The target is a LytR/AlgR family response regulator transcription factor from Tellurirhabdus bombi.

Target sequence: MKKDILVYLTGEGNYTWLHYLDGNKHLTAQTLKFLQTLLPNYIRIHKSILVNPACIRMIRAFPDSLSGAVVLHDGTELPVSRRRWASMRGQLMRTHYSMKPAYS

Starting antibody Fv, with heavy (HC) and light (LC) chains each numbered sequentially: VH: QVQLVESGGGVVQPGRSLRLSCAASGFTLNSYHMHWVRQTTGKGLEWVAIIVKYSSSTYYADSVKGRLTISRDNSKNTLYLQMNSLRVEDTALYYCARDLVDDYGLPVALDIWGQGTMVTVSS VL: DIQMTQSPSTLSASVGDRVTITCRASQSIGDFLAWYQQKPGKAPNLLIYKASNLESGVPSRFSGSGSGTEFTLTISSLQPDDFATYYCQQNAAFLTFGQGTRVEIK

All structures and binding outcomes here are computed predictions, and none has been checked by experiment.

## Candidate 1

Q: LC Asn91 makes a backbone hydrogen bond to target Gln30, and LC Phe94 rests against target Lys33, Phe34 and Thr37. What do LC Asn91Leu and LC Phe94Leu do together?

A: They are predicted to weaken binding greatly and are dropped. No reliable binding arrangement emerges. Lost aromatic packing may contribute, but neither replacement can be blamed individually.

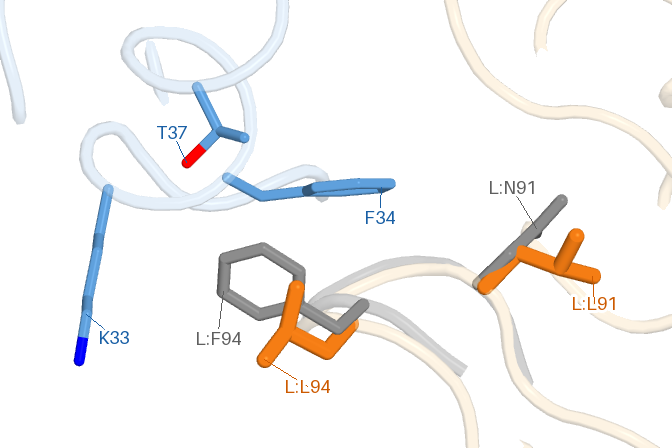
LC Asn91Leu and LC Phe94Leu overlaid on the earlier pose, with old side chains gray, new ones orange, and target Lys33, Phe34 and Thr37 blue. Dashes in these pictures mark polar contacts in a single prediction; the text follows the consensus of the predictions, so the two can differ.

## Candidate 2

Q: LC Ala93, in CDR-L3, only grazes target Thr31 and Phe34. How does LC Ala93Asp fare?

A: It is predicted to strengthen binding and is kept. The aspartate sits against target Thr31 and hydrogen-bonds to it, probably supplying a polar partner that alanine cannot.

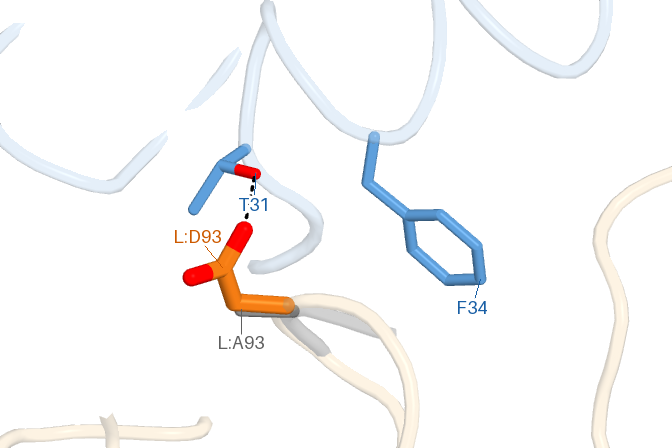
LC Ala93Asp beside target Thr31 and Phe34.

## Candidate 3

Q: HC Tyr104, in CDR-H3, lies against target Tyr20 and His26. What follows from HC Tyr104Trp?

A: Predicted binding is about the same, so tyrosine stays. Tryptophan keeps both contacts and reaches target Lys2, while HC Ser57 loses its hydrogen bond to the target Thr37 backbone. Gain and loss may cancel.

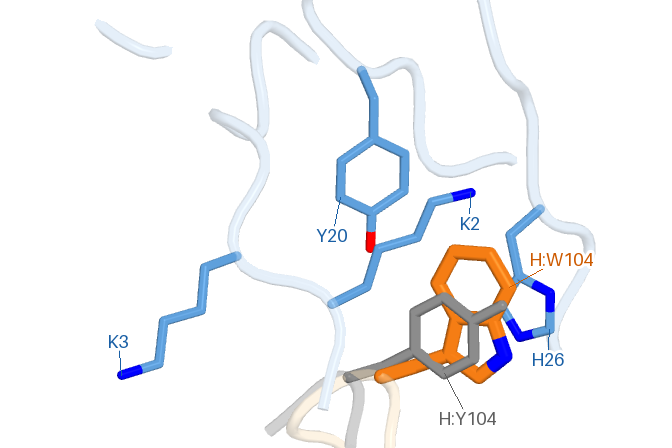
HC Tyr104Trp with target Lys2, Lys3, Tyr20 and His26.

## Candidate 4

Q: LC Gly30, in CDR-L1, brushes target Tyr15 and Ala29, while LC Phe94 meets target Lys33, Phe34 and Thr37. What about LC Gly30Ala with LC Phe94Leu?

A: This pair is predicted to weaken binding sharply and is discarded, with no dependable model of the complex. Sharing LC Phe94Leu with candidate 1 makes that replacement suspect, though neither candidate isolates it.

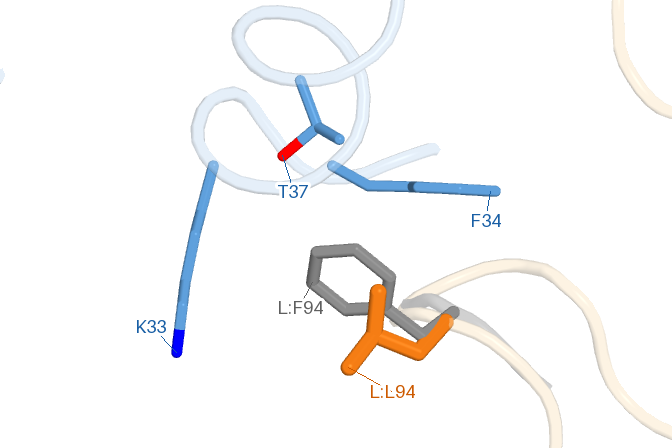
LC Phe94Leu overlaid on the earlier pose, near target Lys33, Phe34 and Thr37.

## Candidate 5

Q: LC Asp93 touches and hydrogen-bonds to target Thr31. What does LC Asp93Gln do?

A: Binding is predicted to weaken greatly, so aspartate remains. The antibody cannot be placed with confidence, leaving no contacts to explain why. Since both alanine and aspartate fit, glutamine may be too long.

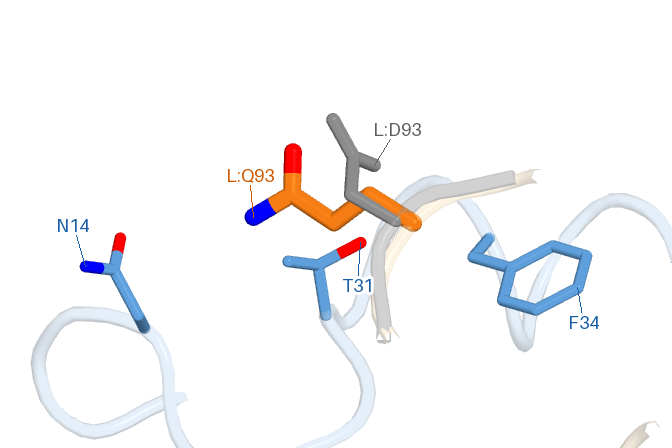
LC Asp93Gln overlaid on the earlier pose, with target Asn14, Thr31 and Phe34.

## Candidate 6

Q: LC Phe32, in CDR-L1, leans on target Ala29 and Gln30. How does LC Phe32Lys compare with the best design so far?

A: It is predicted to strengthen binding greatly and is carried forward. Lysine keeps both contacts, and LC Ser28 gains a backbone hydrogen bond to target Asn14. A slender, flexible side chain may let the loop settle better than a ring does.

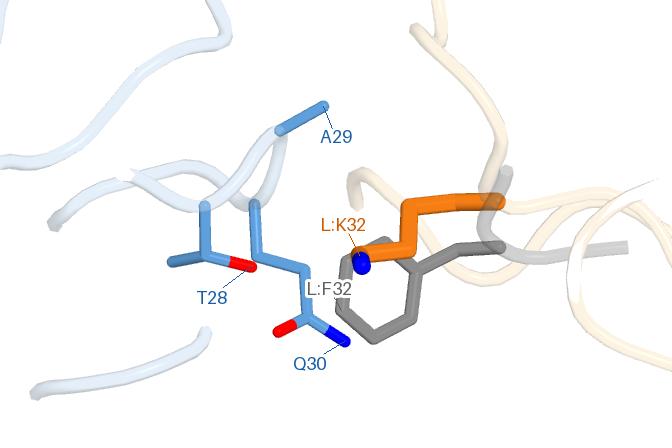
LC Phe32Lys beside target Thr28, Ala29 and Gln30.

## Candidate 7

Q: HC His33, in CDR-H1, contacts target Leu38. What is the effect of HC His33Ile?

A: Predicted binding is essentially unchanged, and histidine is retained. Isoleucine only skims target Leu38, suggesting that close packing from this position matters little.

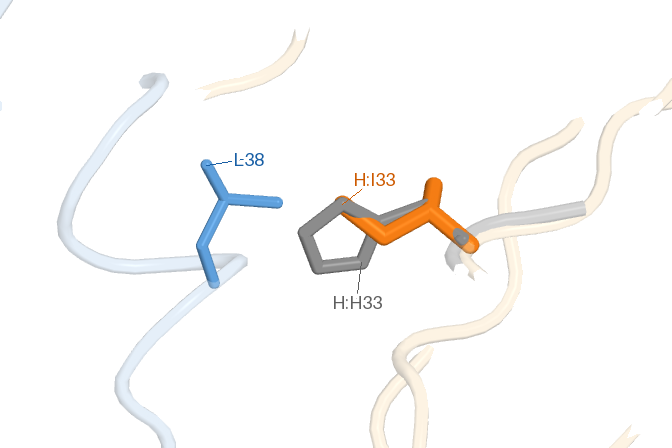
HC His33Ile next to target Leu38.

## Candidate 8

Q: LC Phe94, in CDR-L3, nestles against target Lys33, Phe34 and Thr37. What happens with LC Phe94Asp?

A: The replacement is predicted to weaken binding severely and is rejected. Aspartate hardly reaches target Phe34, HC Val52 leaves target Thr37, and HC Tyr59 lets go of target Lys33. A new salt bridge from LC Asp93 to that lysine apparently cannot make up for the ring's broad nonpolar surface.

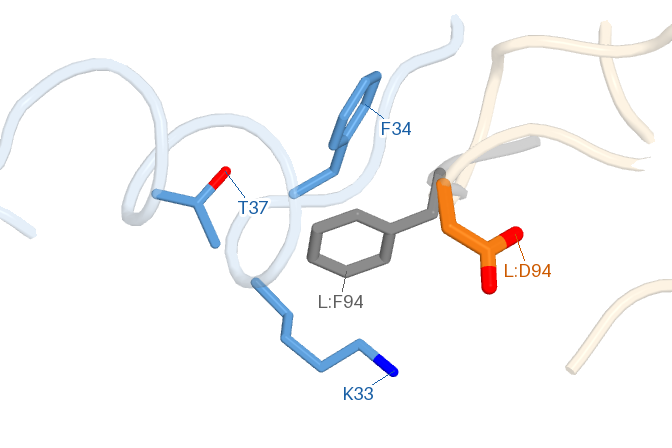
LC Phe94Asp with target Lys33, Phe34 and Thr37.

## Candidate 9

Q: HC Pro107, in CDR-H3, touches target Phe34 and Leu38 and makes a backbone hydrogen bond to target Gln30. How does HC Pro107Tyr fare?

A: Binding is predicted to weaken, so proline stays. Tyrosine only brushes target Gln30, while HC Tyr104 loses target His26 and HC Leu106 loses target Thr28. Although contacts form elsewhere, the bulky ring probably displaces the loop.

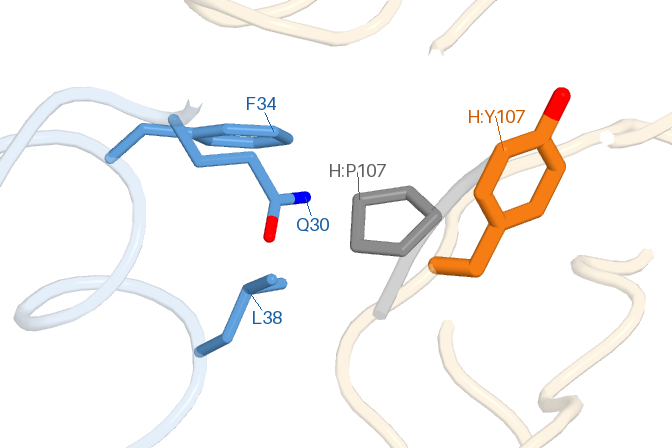
HC Pro107Tyr near target Gln30, Phe34 and Leu38.

## Candidate 10

Q: Neither HC Asp103 in CDR-H3 nor LC Glu55 in CDR-L2 consistently touches the target. What do HC Asp103Tyr and LC Glu55Gln do?

A: Together they are predicted to strengthen binding, and both join the best design so far. HC Tyr103 lies against target Met1 and Lys2, with a backbone-to-backbone hydrogen bond to the latter, which HC Tyr104 now touches too. LC Gln55 still makes no lasting contact. The tyrosine is the likelier contributor, but its effect is not isolated.

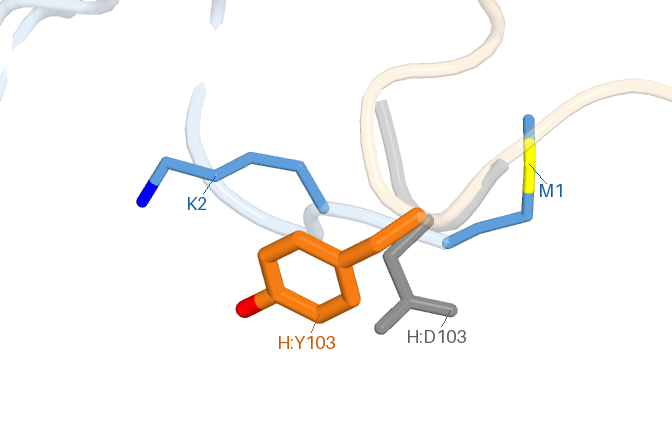
HC Asp103Tyr beside target Met1 and Lys2.

## Candidate 11

Q: LC Lys32 runs alongside target Ala29 and Gln30. What follows from LC Lys32Tyr?

A: Tyrosine is predicted to weaken binding and is not adopted. It keeps those contacts and adds packing and a hydrogen bond with target Thr28. However, LC Ser28 loses its bond to target Asn14, and HC Leu106 leaves target Leu35. As with phenylalanine, a ring here may compromise the surrounding fit.

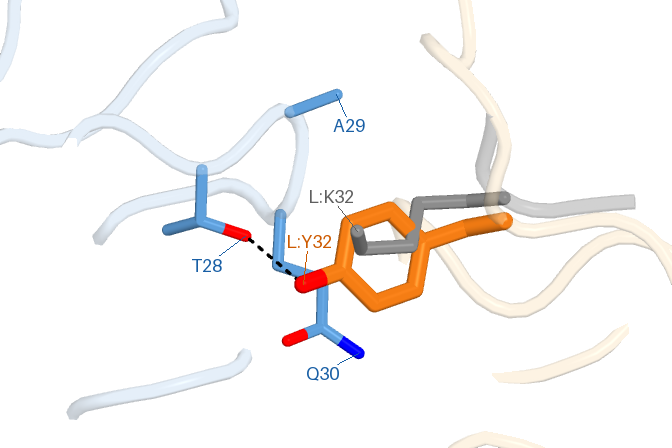
LC Lys32Tyr with target Thr28, Ala29 and Gln30.

## Candidate 12

Q: HC Tyr104 now contacts target Lys2, Tyr20 and His26. What does HC Tyr104Asp do?

A: It is predicted to weaken binding greatly and is set aside. Aspartate finds no stable partner, HC Tyr103 loses its backbone bond to target Lys2, and HC Leu106 leaves target Thr28. A short, charged group seems unable to cover this partly aromatic patch.

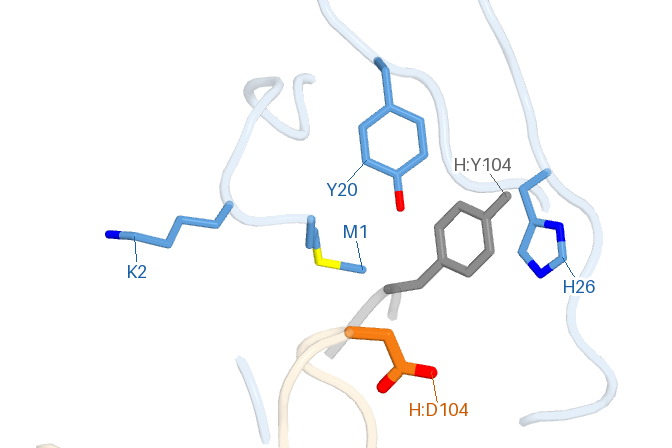
HC Tyr104Asp near target Met1, Lys2, Tyr20 and His26.

## Candidate 13

Q: HC Tyr104Glu replaces the same ring, which sits against target Lys2, Tyr20 and His26, with a longer acid. What is the result?

A: Again binding is predicted to weaken sharply, and tyrosine stays. Glutamate hydrogen-bonds to target Tyr20, but the HC Tyr103 backbone bond goes, as does HC Leu106 packing with target Thr28 and Leu35. The ring probably helps position its neighbours.

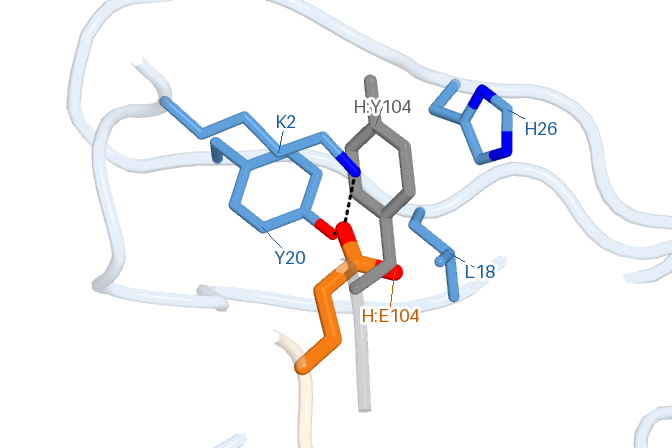
HC Tyr104Glu with target Lys2, Leu18, Tyr20 and His26.

## Candidate 14

Q: What about HC Tyr104Asn, which swaps the ring touching target Lys2, Tyr20 and His26 for a neutral amide?

A: Asparagine is predicted to weaken binding greatly and is dropped. It hydrogen-bonds to the backbone of target Asp4 and Leu6 and rests against the latter, while HC Ser57 loses target Thr37 and Pro40. The interface appears to shift, and the missing ring explains this series better than charge alone.

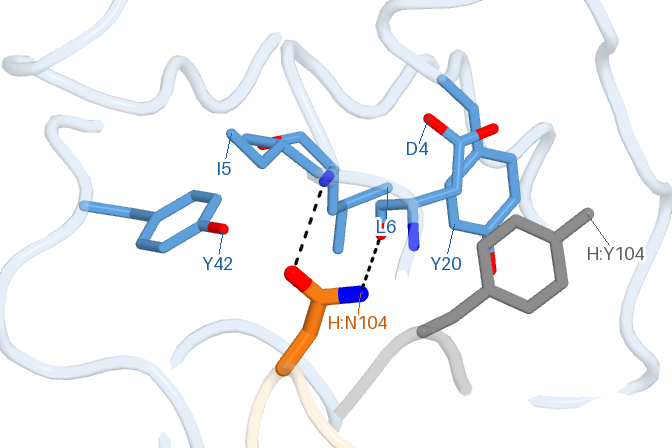
HC Tyr104Asn with the earlier binder overlaid on the new pose, near target Asp4, Ile5, Leu6, Tyr20 and Tyr42.

## Candidate 15

Q: HC Pro107 meets target Phe34 and Leu38, and its backbone bonds to target Gln30. How does HC Pro107Ala compare?

A: It is predicted to weaken binding, so proline is retained. Alanine preserves those contacts and a few appear elsewhere, but HC Tyr103 and Tyr104 lose interactions at target Met1 and Lys2. Proline's rigidity may hold the rest of the loop in place.

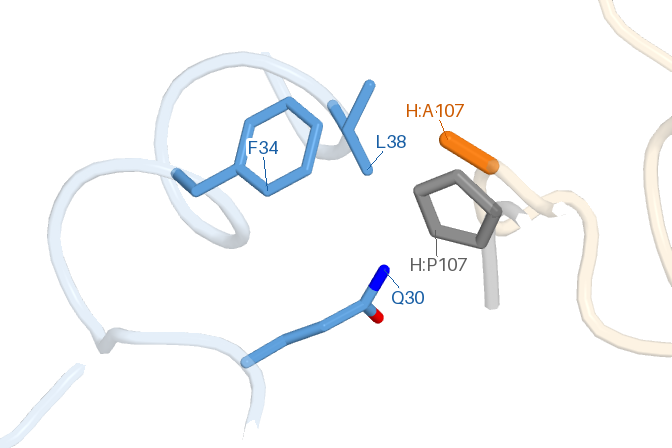
HC Pro107Ala beside target Gln30, Phe34 and Leu38.

## The resulting design

Candidate 10 is the overall best, carrying LC Ala93Asp, LC Phe32Lys, HC Asp103Tyr and LC Glu55Gln. Together these are predicted to strengthen binding greatly over the start, with a confidently modelled interface.

Final sequence: VH: QVQLVESGGGVVQPGRSLRLSCAASGFTLNSYHMHWVRQTTGKGLEWVAIIVKYSSSTYYADSVKGRLTISRDNSKNTLYLQMNSLRVEDTALYYCARDLVDYYGLPVALDIWGQGTMVTVSS VL: DIQMTQSPSTLSASVGDRVTITCRASQSIGDKLAWYQQKPGKAPNLLIYKASNLQSGVPSRFSGSGSGTEFTLTISSLQPDDFATYYCQQNADFLTFGQGTRVEIK

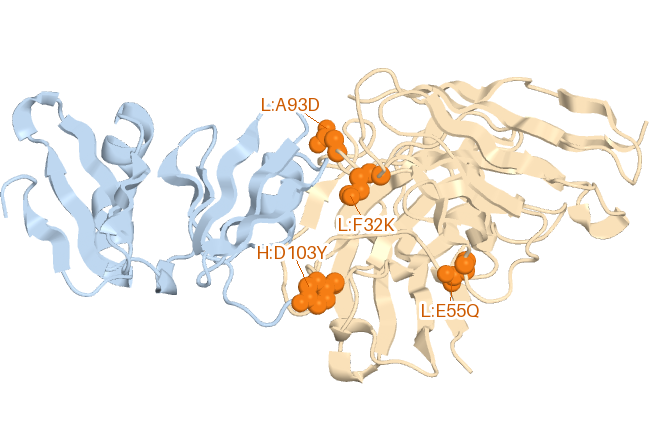
The whole final complex, with the target pale blue, the binder pale orange and side chains that differ from the start as orange spheres.

## What this target wants

The predictions favor aromatic rings at two sites: LC 94 against target Lys33, Phe34 and Thr37, and HC 104, where tyrosine or tryptophan covers target Tyr20 and His26. Proline at HC 107 appears to brace CDR-H3. Tyrosine at HC 103 extends the interface to the target's first residues, though it was tested only alongside LC Glu55Gln.

Around target Ala29 to Thr31, the predictions favor a short hydrogen-bonding aspartate at LC 93 and a flexible lysine at LC 32, alongside backbone hydrogen bonds from LC Asn91 and Ala92.

They disfavor small polar or acidic substitutes for the two rings, glutamine at LC 93, aromatics at LC 32, and tyrosine or alanine at HC 107. An added hydrogen bond is not expected to help when it costs the surrounding fit.